# Nanobody variants against an Actinomycetota PIN domain-containing protein

Target sequence: MRGQEAEPRVLLSVVLSDANILFPRVLRDYVLYAMAHQLIRVSWSREILHEAVEHLIDKVEGFDDAAGERLVRAMNGTFPHSQVDLTAEAMAAVADFTLIDEDDRHVIAAAVAADATILCSDDRKGFPPEVMEALGIEWVTSDAMLCTLVEEAPETMLKVHRSAVSRLRGATDASTIAALRGAKAERTADLMEILLQQS

Starting nanobody, numbered sequentially along the chain: QLQLQESGPGLVKPSETLSLTCTVSGGSISILFGIWGWIRQPPGKGLEWIGHIYVSGLTAYEPSLENRVTISVDTSKNQFSLKLSSVTAADTAVYYCARIRYERKVDHRGQGTLVTVSS

The predicted pose of the binder on its target:
Amino acid sequence: MRGQEAEPRVLLSVVLSDANILFPRVLRDYVLYAMAHQLIRVSWSREILHEAVEHLIDKVEGFDDAAGERLVRAMNGTFPHSQVDLTAEAMAAVADFTLIDEDDRHVIAAAVAADATILCSDDRKGFPPEVMEALGIEWVTSDAMLCTLVEEAPETMLKVHRSAVSRLRGATDASTIAALRGAKAERTADLMEILLQQS
Amino acid sequence: QLQLQESGPGLVKPSETLSLTCTVSGGSISILFGIWGWIRQPPGKGLEWIGHIYVSGLTAYEPSLENRVTISVDTSKNQFSLKLSSVTAADTAVYYCARIRYERKVDHRGQGTLVTVSS
Repeated sequence: MRGQEAEPRVLLSVVLSDANILFPRVLRDYVLYAMAHQLIRVSWSREILHEAVEHLIDKVEGFDDAAGERLVRAMNGTFPHSQVDLTAEAMAAVADFTLIDEDDRHVIAAAVAADATILCSDDRKGFPPEVMEALGIEWVTSDAMLCTLVEEAPETMLKVHRSAVSRLRGATDASTIAALRGAKAERTADLMEILLQQS
Repeated sequence: QLQLQESGPGLVKPSETLSLTCTVSGGSISILFGIWGWIRQPPGKGLEWIGHIYVSGLTAYEPSLENRVTISVDTSKNQFSLKLSSVTAADTAVYYCARIRYERKVDHRGQGTLVTVSS
């Protein structure tokens, strides 16, 4: 162990990803390629993937049930240890908290089931600070999480970006940066733009 | 082409259990995305969400009903069901089964079945 600097919190943590991180292609690609490069450990539940697919079917023209099935199979095939089961124990651990939206309870339960210390979600109101503190889980946005990864591991995050561009037909550096901004990962987009100009 | 149809008794005595089944045709519950739910409309009132179930068996219920409600799924029969125990006159309503999508948008709904709670 080095005596000068603590490891970044995100790089050492198990992160439970909410559906709204996985639904936008650019956020999903950045997160999954970062996991493939071992920068973070990300978990999800079957129900979280189901919700991400539901959102894709609703919002993305031409995305149907068959495409959703292929996406789930690909994610779980590539990361076979990322899916956690919502156990009765995990649901019981979160049953007595007051939430604004009951549809968010299963996400918090998934974080408990994953032994996550971080819950990544762009839903600012779904995860009350008092509930998160009681569970020992830090809530972070996609932009905050990705910014931390870029600041702590810039060369690896350049590889992540290049993978996102090369694996999406027609994508460019510019279109991928624009997609990050469209997904509200604006500071991440600014940092990646600077890195791309320097490389 | 996806069709949902409610079935079950239209009359239930107070304190007994209301039991309904939704049969899905034109698609498979085990393949289709979406959550499978029950909503109701009491006389003179708007639609009320009762609860829903994922094909995995995970449920969520309206908090005021959760102690009396059980929703289950039987993928082998392509059906899901509602049981509401200890009914009173306040549970008289038209009951609908539905495929519920993102943000509780209903994309398919049955025709509805009136259940009257009366002695």

Every structure and outcome here comes from computer prediction rather than laboratory measurement.

## I35R

Q: What happens when the binder's Ile35, in CDR1, becomes arginine?

A: The variant is expected to be a much stronger binder. Isoleucine only grazes the target's His50, whereas arginine lies against target Glu51 and forms salt bridges with Glu51, Glu54 and Asp103. Binder Arg101 gives up its own bridge to Glu54, but a long, positive side chain at position 35 appears to suit this acidic cluster well. I35R enters the baseline.

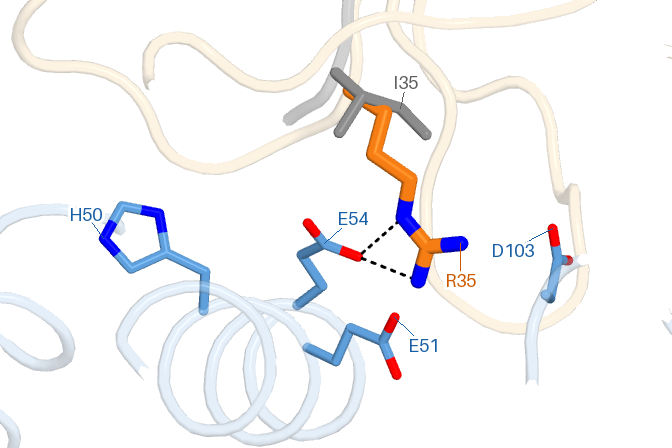
I35R, with the old side chain in gray, the new one in orange, and target His50, Glu51, Glu54 and Asp103 in blue. These views use one predicted model apiece and draw its polar contacts as dashes; only those that persist from model to model count as bonds in the text.

## I100H

Q: How does histidine fare in place of the binder's Ile100, in CDR3?

A: It is predicted to be neutral. Either residue makes only marginal contact with target Glu54. Salt bridges from binder Arg35 to target Asp103 and from binder Arg99 to target Asp65 disappear at no evident cost. The baseline keeps Ile100.

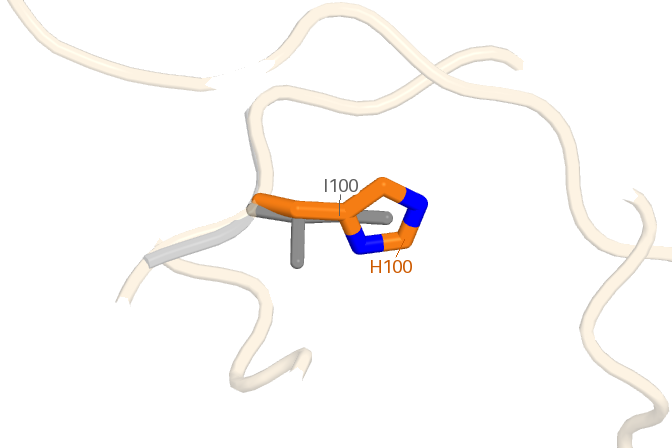
I100H, with no target residue near enough to be drawn.

## Y61R

Q: What does arginine do in place of Tyr61, in the binder's CDR2?

A: No real change is predicted, and the baseline stands. Like tyrosine, arginine only skims target Glu102. A positive charge near an acidic surface seems to add little unless it actually pairs with a carboxylate.

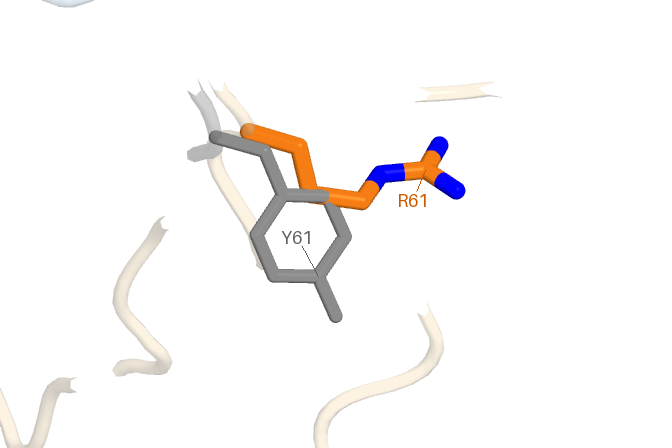
Y61R, with no target residue within drawing range.

## Y61F

Q: What if the binder's Tyr61 becomes phenylalanine instead?

A: This is expected neither to help nor to hurt. Removing the hydroxyl leaves the same faint contact with target Glu102, suggesting that the group does no work at the interface. Tyr61 stays.

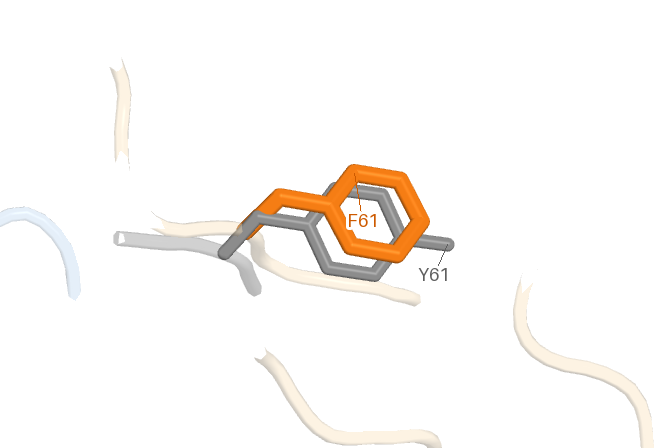
Y61F, with no target residue close enough to appear.

## Y102S

Q: What follows from replacing Tyr102, in the binder's CDR3, with serine?

A: The mutation is predicted to be neutral and is not kept. Tyrosine rests against target Glu51 and His55 and has a backbone hydrogen bond with Glu54. Serine loses the Glu51 contact, retains the others and adds a side-chain hydrogen bond to Glu54, which may offset the missing ring.

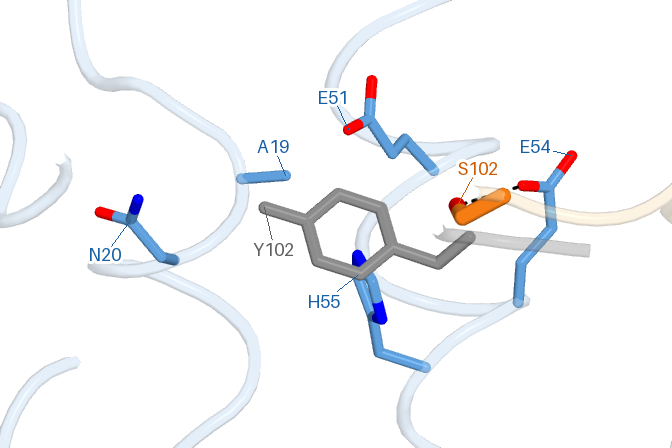
Y102S beside target Ala19, Asn20, Glu51, Glu54 and His55.

## Y54N

Q: How does the binder respond when Tyr54, in CDR2, becomes asparagine?

A: The result is a predicted loss. Tyrosine lies against target Glu47 and Glu51 and hydrogen-bonds to Glu51, while the shorter asparagine scarcely reaches Glu47. Nearby, binder Leu58 loses contact with target Met91. A small amide probably cannot fill the space that the ring occupies along the target helix, and the baseline keeps Tyr54.

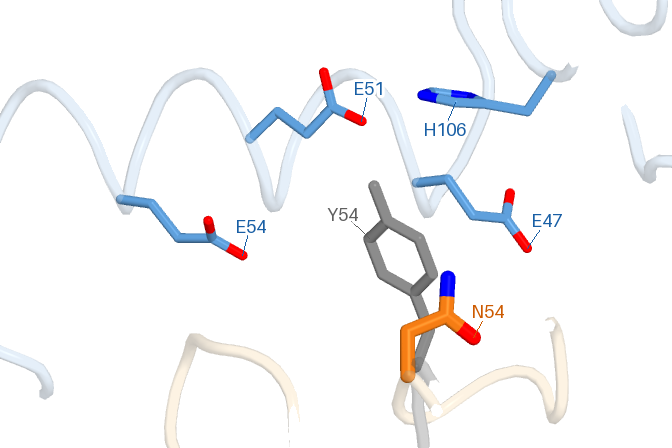
Y54N with target Glu47, Glu51, Glu54 and His106.

## G34Y

Q: What is the effect of tyrosine in place of Gly34, in the binder's CDR1?

A: It is expected to hurt. Glycine sits just within reach of target Glu54, whereas tyrosine leans on target Asp65 and hydrogen-bonds to it. However, binder Phe33 loses its backbone hydrogen bond to Asp65, and binder Leu32 shifts from Asp65 to target His50. Making room for the ring may disturb the loop more than the new contacts repay. Gly34 stays.

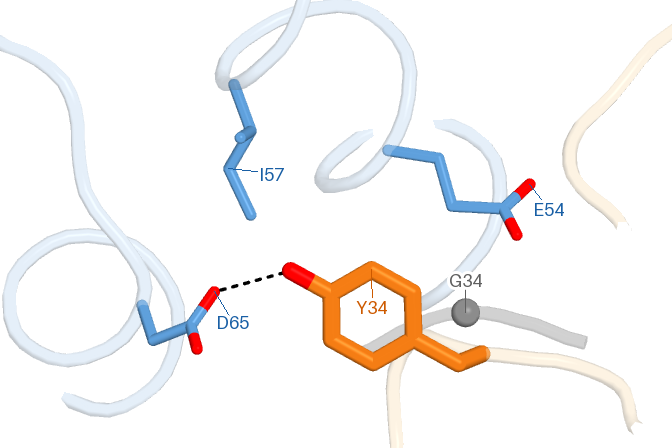
G34Y with target Glu54, Ile57 and Asp65.

## S56N

Q: How does asparagine compare with the binder's Ser56, in CDR2?

A: The variant is expected to be a weaker binder and is set aside. Both side chains hydrogen-bond to target Glu47, so that bond does not explain the difference. Binder Leu58 loses contact with target His106, and binder Arg35 its bridge to target Asp103. The larger amide may displace its neighbours, though I100H loses the same bridge without penalty.

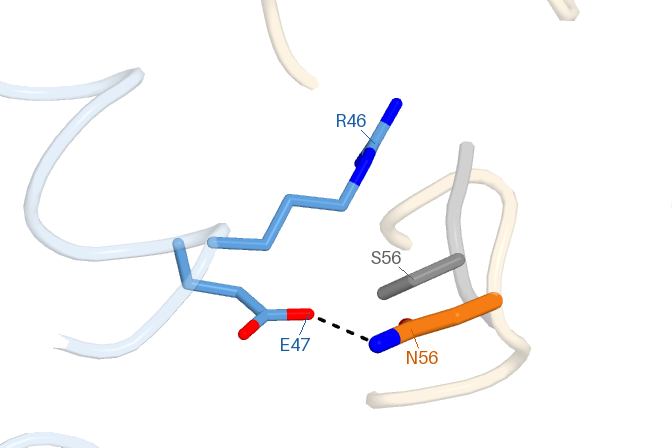
S56N beside target Arg46 and Glu47.

## Y61A

Q: What happens when Tyr61, in the binder's CDR2, becomes alanine?

A: The predicted effect is negligible, leaving the baseline unchanged. Alanine, too, sits at the edge of contact with target Glu102. With arginine, phenylalanine and alanine all tolerated, this side chain appears to contribute little to the interface.

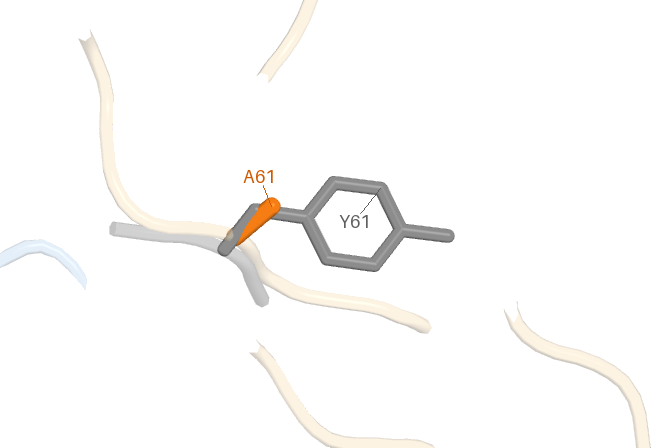
Y61A, with no target residue near enough to show.

## A60I

Q: What does isoleucine do in place of Ala60, in the binder's CDR2?

A: It brings a predicted gain. Alanine hardly reaches target Asp103, while isoleucine settles against target Glu102, with no other contacts changing. Glutamate has nonpolar carbons beneath its charged tip, and the larger, branched side chain plausibly covers some of that surface. A60I joins I35R in the baseline.

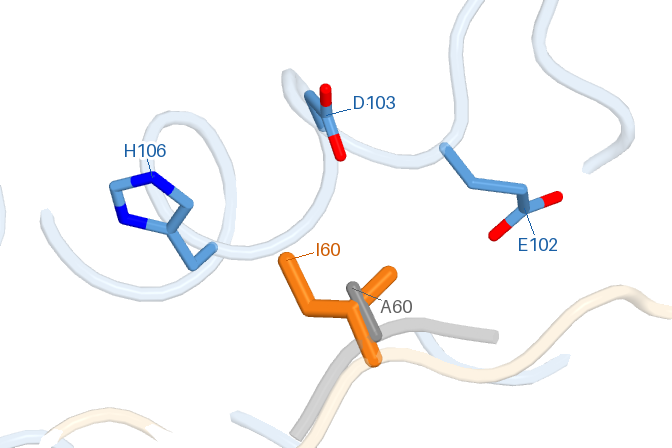
A60I with target Glu102, Asp103 and His106.

## L58E

Q: What follows when Leu58, in the binder's CDR2, becomes glutamate?

A: The mutation is predicted to be strongly deleterious. Leucine nestles among target Glu47, Leu86, Met91 and His106. The variant cannot be placed reliably on the target, so its contacts are unknown. A likely reason for the loss is the cost of burying a negative charge in a partly hydrophobic pocket, next to the negative Glu47. Leu58 stays.

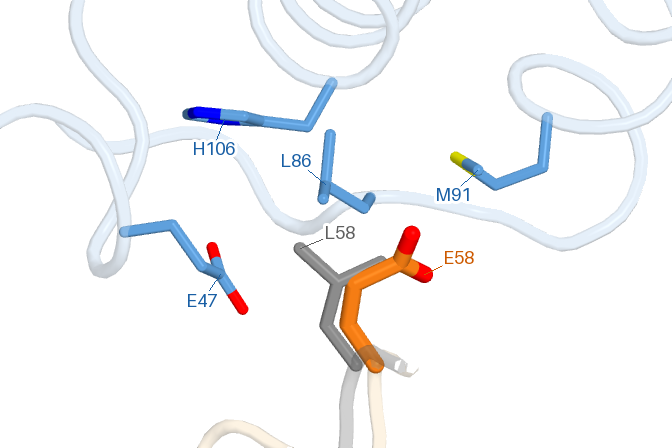
L58E with target Glu47, Leu86, Met91 and His106.

## F33L

Q: How does leucine fare in place of Phe33, in the binder's CDR1?

A: Predicted binding is about the same, and the baseline keeps Phe33. The ring spans target His50, Val53, Ile57, Asp65, Gly68, Glu69 and Val72, of which leucine retains only His50 and Val53. New interactions elsewhere may compensate: binder Ser30 and Gly34 gain backbone hydrogen bonds with target Arg46 and Glu54, respectively, and binder Arg101 pairs with target Asp65.

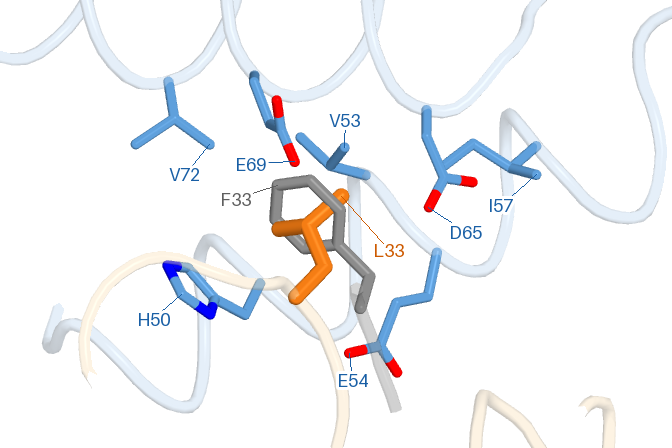
F33L among target His50, Val53, Glu54, Ile57, Asp65, Glu69 and Val72.

## K105Y

Q: What is the effect of changing Lys105, in the binder's CDR3, to tyrosine?

A: It is expected to help greatly. Lysine lies against target Asp58 and forms a salt bridge with it, while tyrosine keeps the contact without the charge pairing. Elsewhere, binder Gly34 gains a backbone hydrogen bond with target Glu54, binder Tyr54 hydrogen-bonds to target His106, and binder Tyr102 meets target Phe23, although binder Arg99 loses its bridge to target Asp65.

The Asp58 contact alone does not explain so large a gain. Exposed salt bridges often contribute little because water competes for both partners, and the ring may seat the whole binder better. K105Y is carried into the baseline.

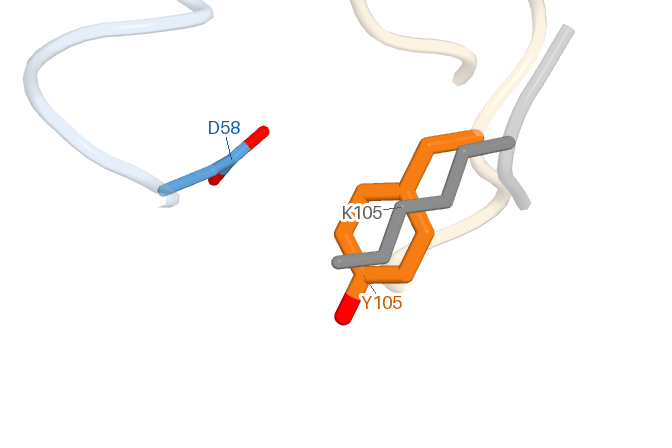
K105Y beside target Asp58.

## R35L

Q: What happens when the binder's Arg35, in CDR1, becomes leucine?

A: A large loss is predicted. In this baseline, arginine forms salt bridges with target Glu51 and Glu54, whereas leucine merely brushes His50, as isoleucine does in the starting design. New bridges from binder Arg101 to target Glu54 and from binder Arg104 to target Asp101 do not make up the difference. Both aliphatic residues fall far short, suggesting that charge and reach matter at this particular position. Arg35 stays.

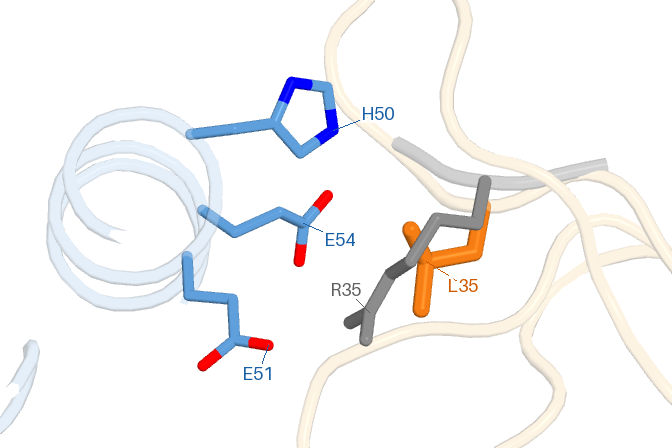
R35L with target His50, Glu51 and Glu54.

## F33H

Q: How does histidine compare with Phe33, in the binder's CDR1?

A: The swap is predicted to be neutral and is not adopted. Histidine preserves most of phenylalanine's contacts, losing target Gly68 and Val72 while adding hydrogen bonds to Asp65 and Glu69. This patch mixes nonpolar and acidic residues, so polar bonding can plausibly stand in for some hydrophobic contact.

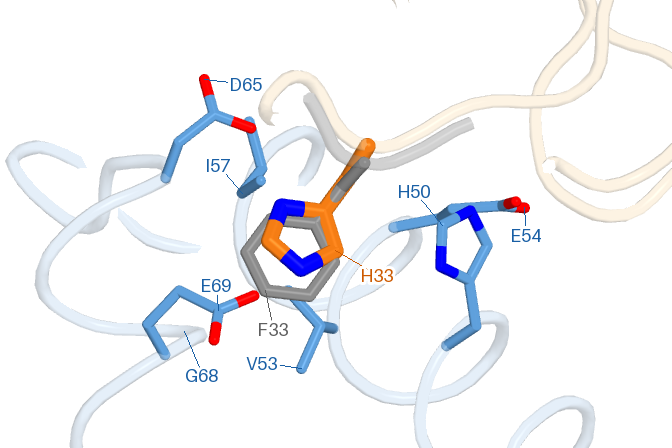
F33H among target His50, Val53, Glu54, Ile57, Asp65, Gly68 and Glu69.

## Y54F

Q: What does phenylalanine do in place of Tyr54, in the binder's CDR2?

A: It is expected to make little difference, so the baseline stands. The hydroxyl's hydrogen bonds to target Glu51 and His106 vanish, but the ring stays against Glu47 and also lies along His50 and Glu51. Set beside the predicted loss with asparagine, this suggests that the ring matters more than the hydroxyl.

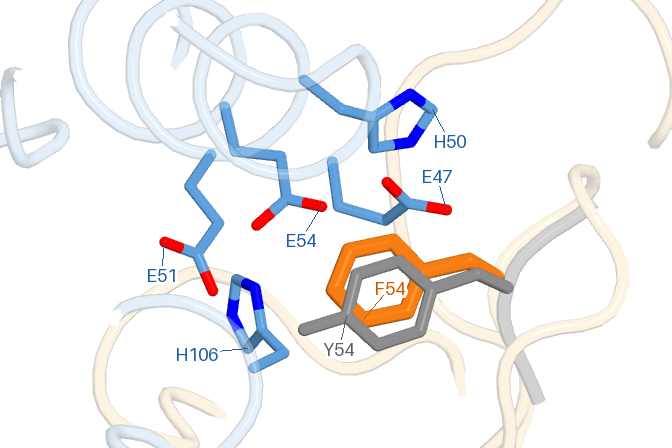
Y54F with target Glu47, His50, Glu51, Glu54 and His106.

## I35R, A60I and K105Y together

The best design carries these three mutations. It has a confidently modelled interface and is expected to be a much stronger binder than the starting nanobody.

Final sequence: QLQLQESGPGLVKPSETLSLTCTVSGGSISILFGRWGWIRQPPGKGLEWIGHIYVSGLTIYEPSLENRVTISVDTSKNQFSLKLSSVTAADTAVYYCARIRYERYVDHRGQGTLVTVSS

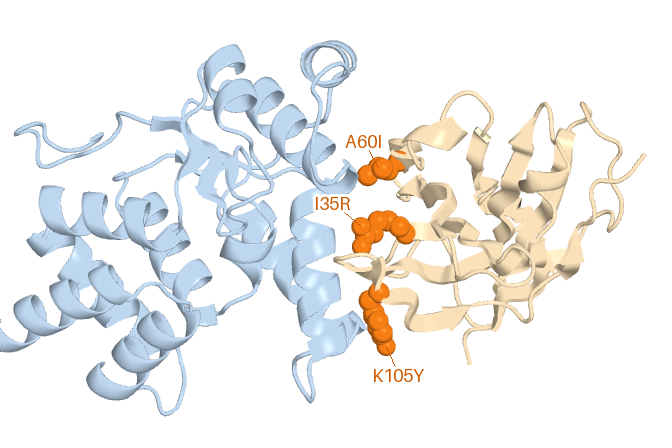
The whole final complex, with the target in pale blue, the binder in pale orange and the side chains changed by I35R, A60I and K105Y as orange spheres.

## What this target wants from a binder

On this acidic, largely helical surface, the predictions favor arginine at binder position 35, where it reaches target Glu51 and Glu54. Positive charge is not favored everywhere: it adds nothing evident at position 61, and tyrosine does far better than lysine at position 105, against target Asp58.

In the binder's CDR2, they favor an aromatic ring at 54 along target Glu47, a small serine at 56, hydrophobic leucine at 58 beside target Leu86 and Met91, and isoleucine over alanine at 60, against target Glu102. Binder Phe33 covers a broad patch, yet leucine or histidine serves about as well. Positions 61, 100 and 102 also tolerate the substitutions tried.

The predictions argue most strongly against an aliphatic residue at binder position 35 or a negative charge at 58. They also disfavor a bulky ring in place of Gly34 and asparagine at either 54 or 56.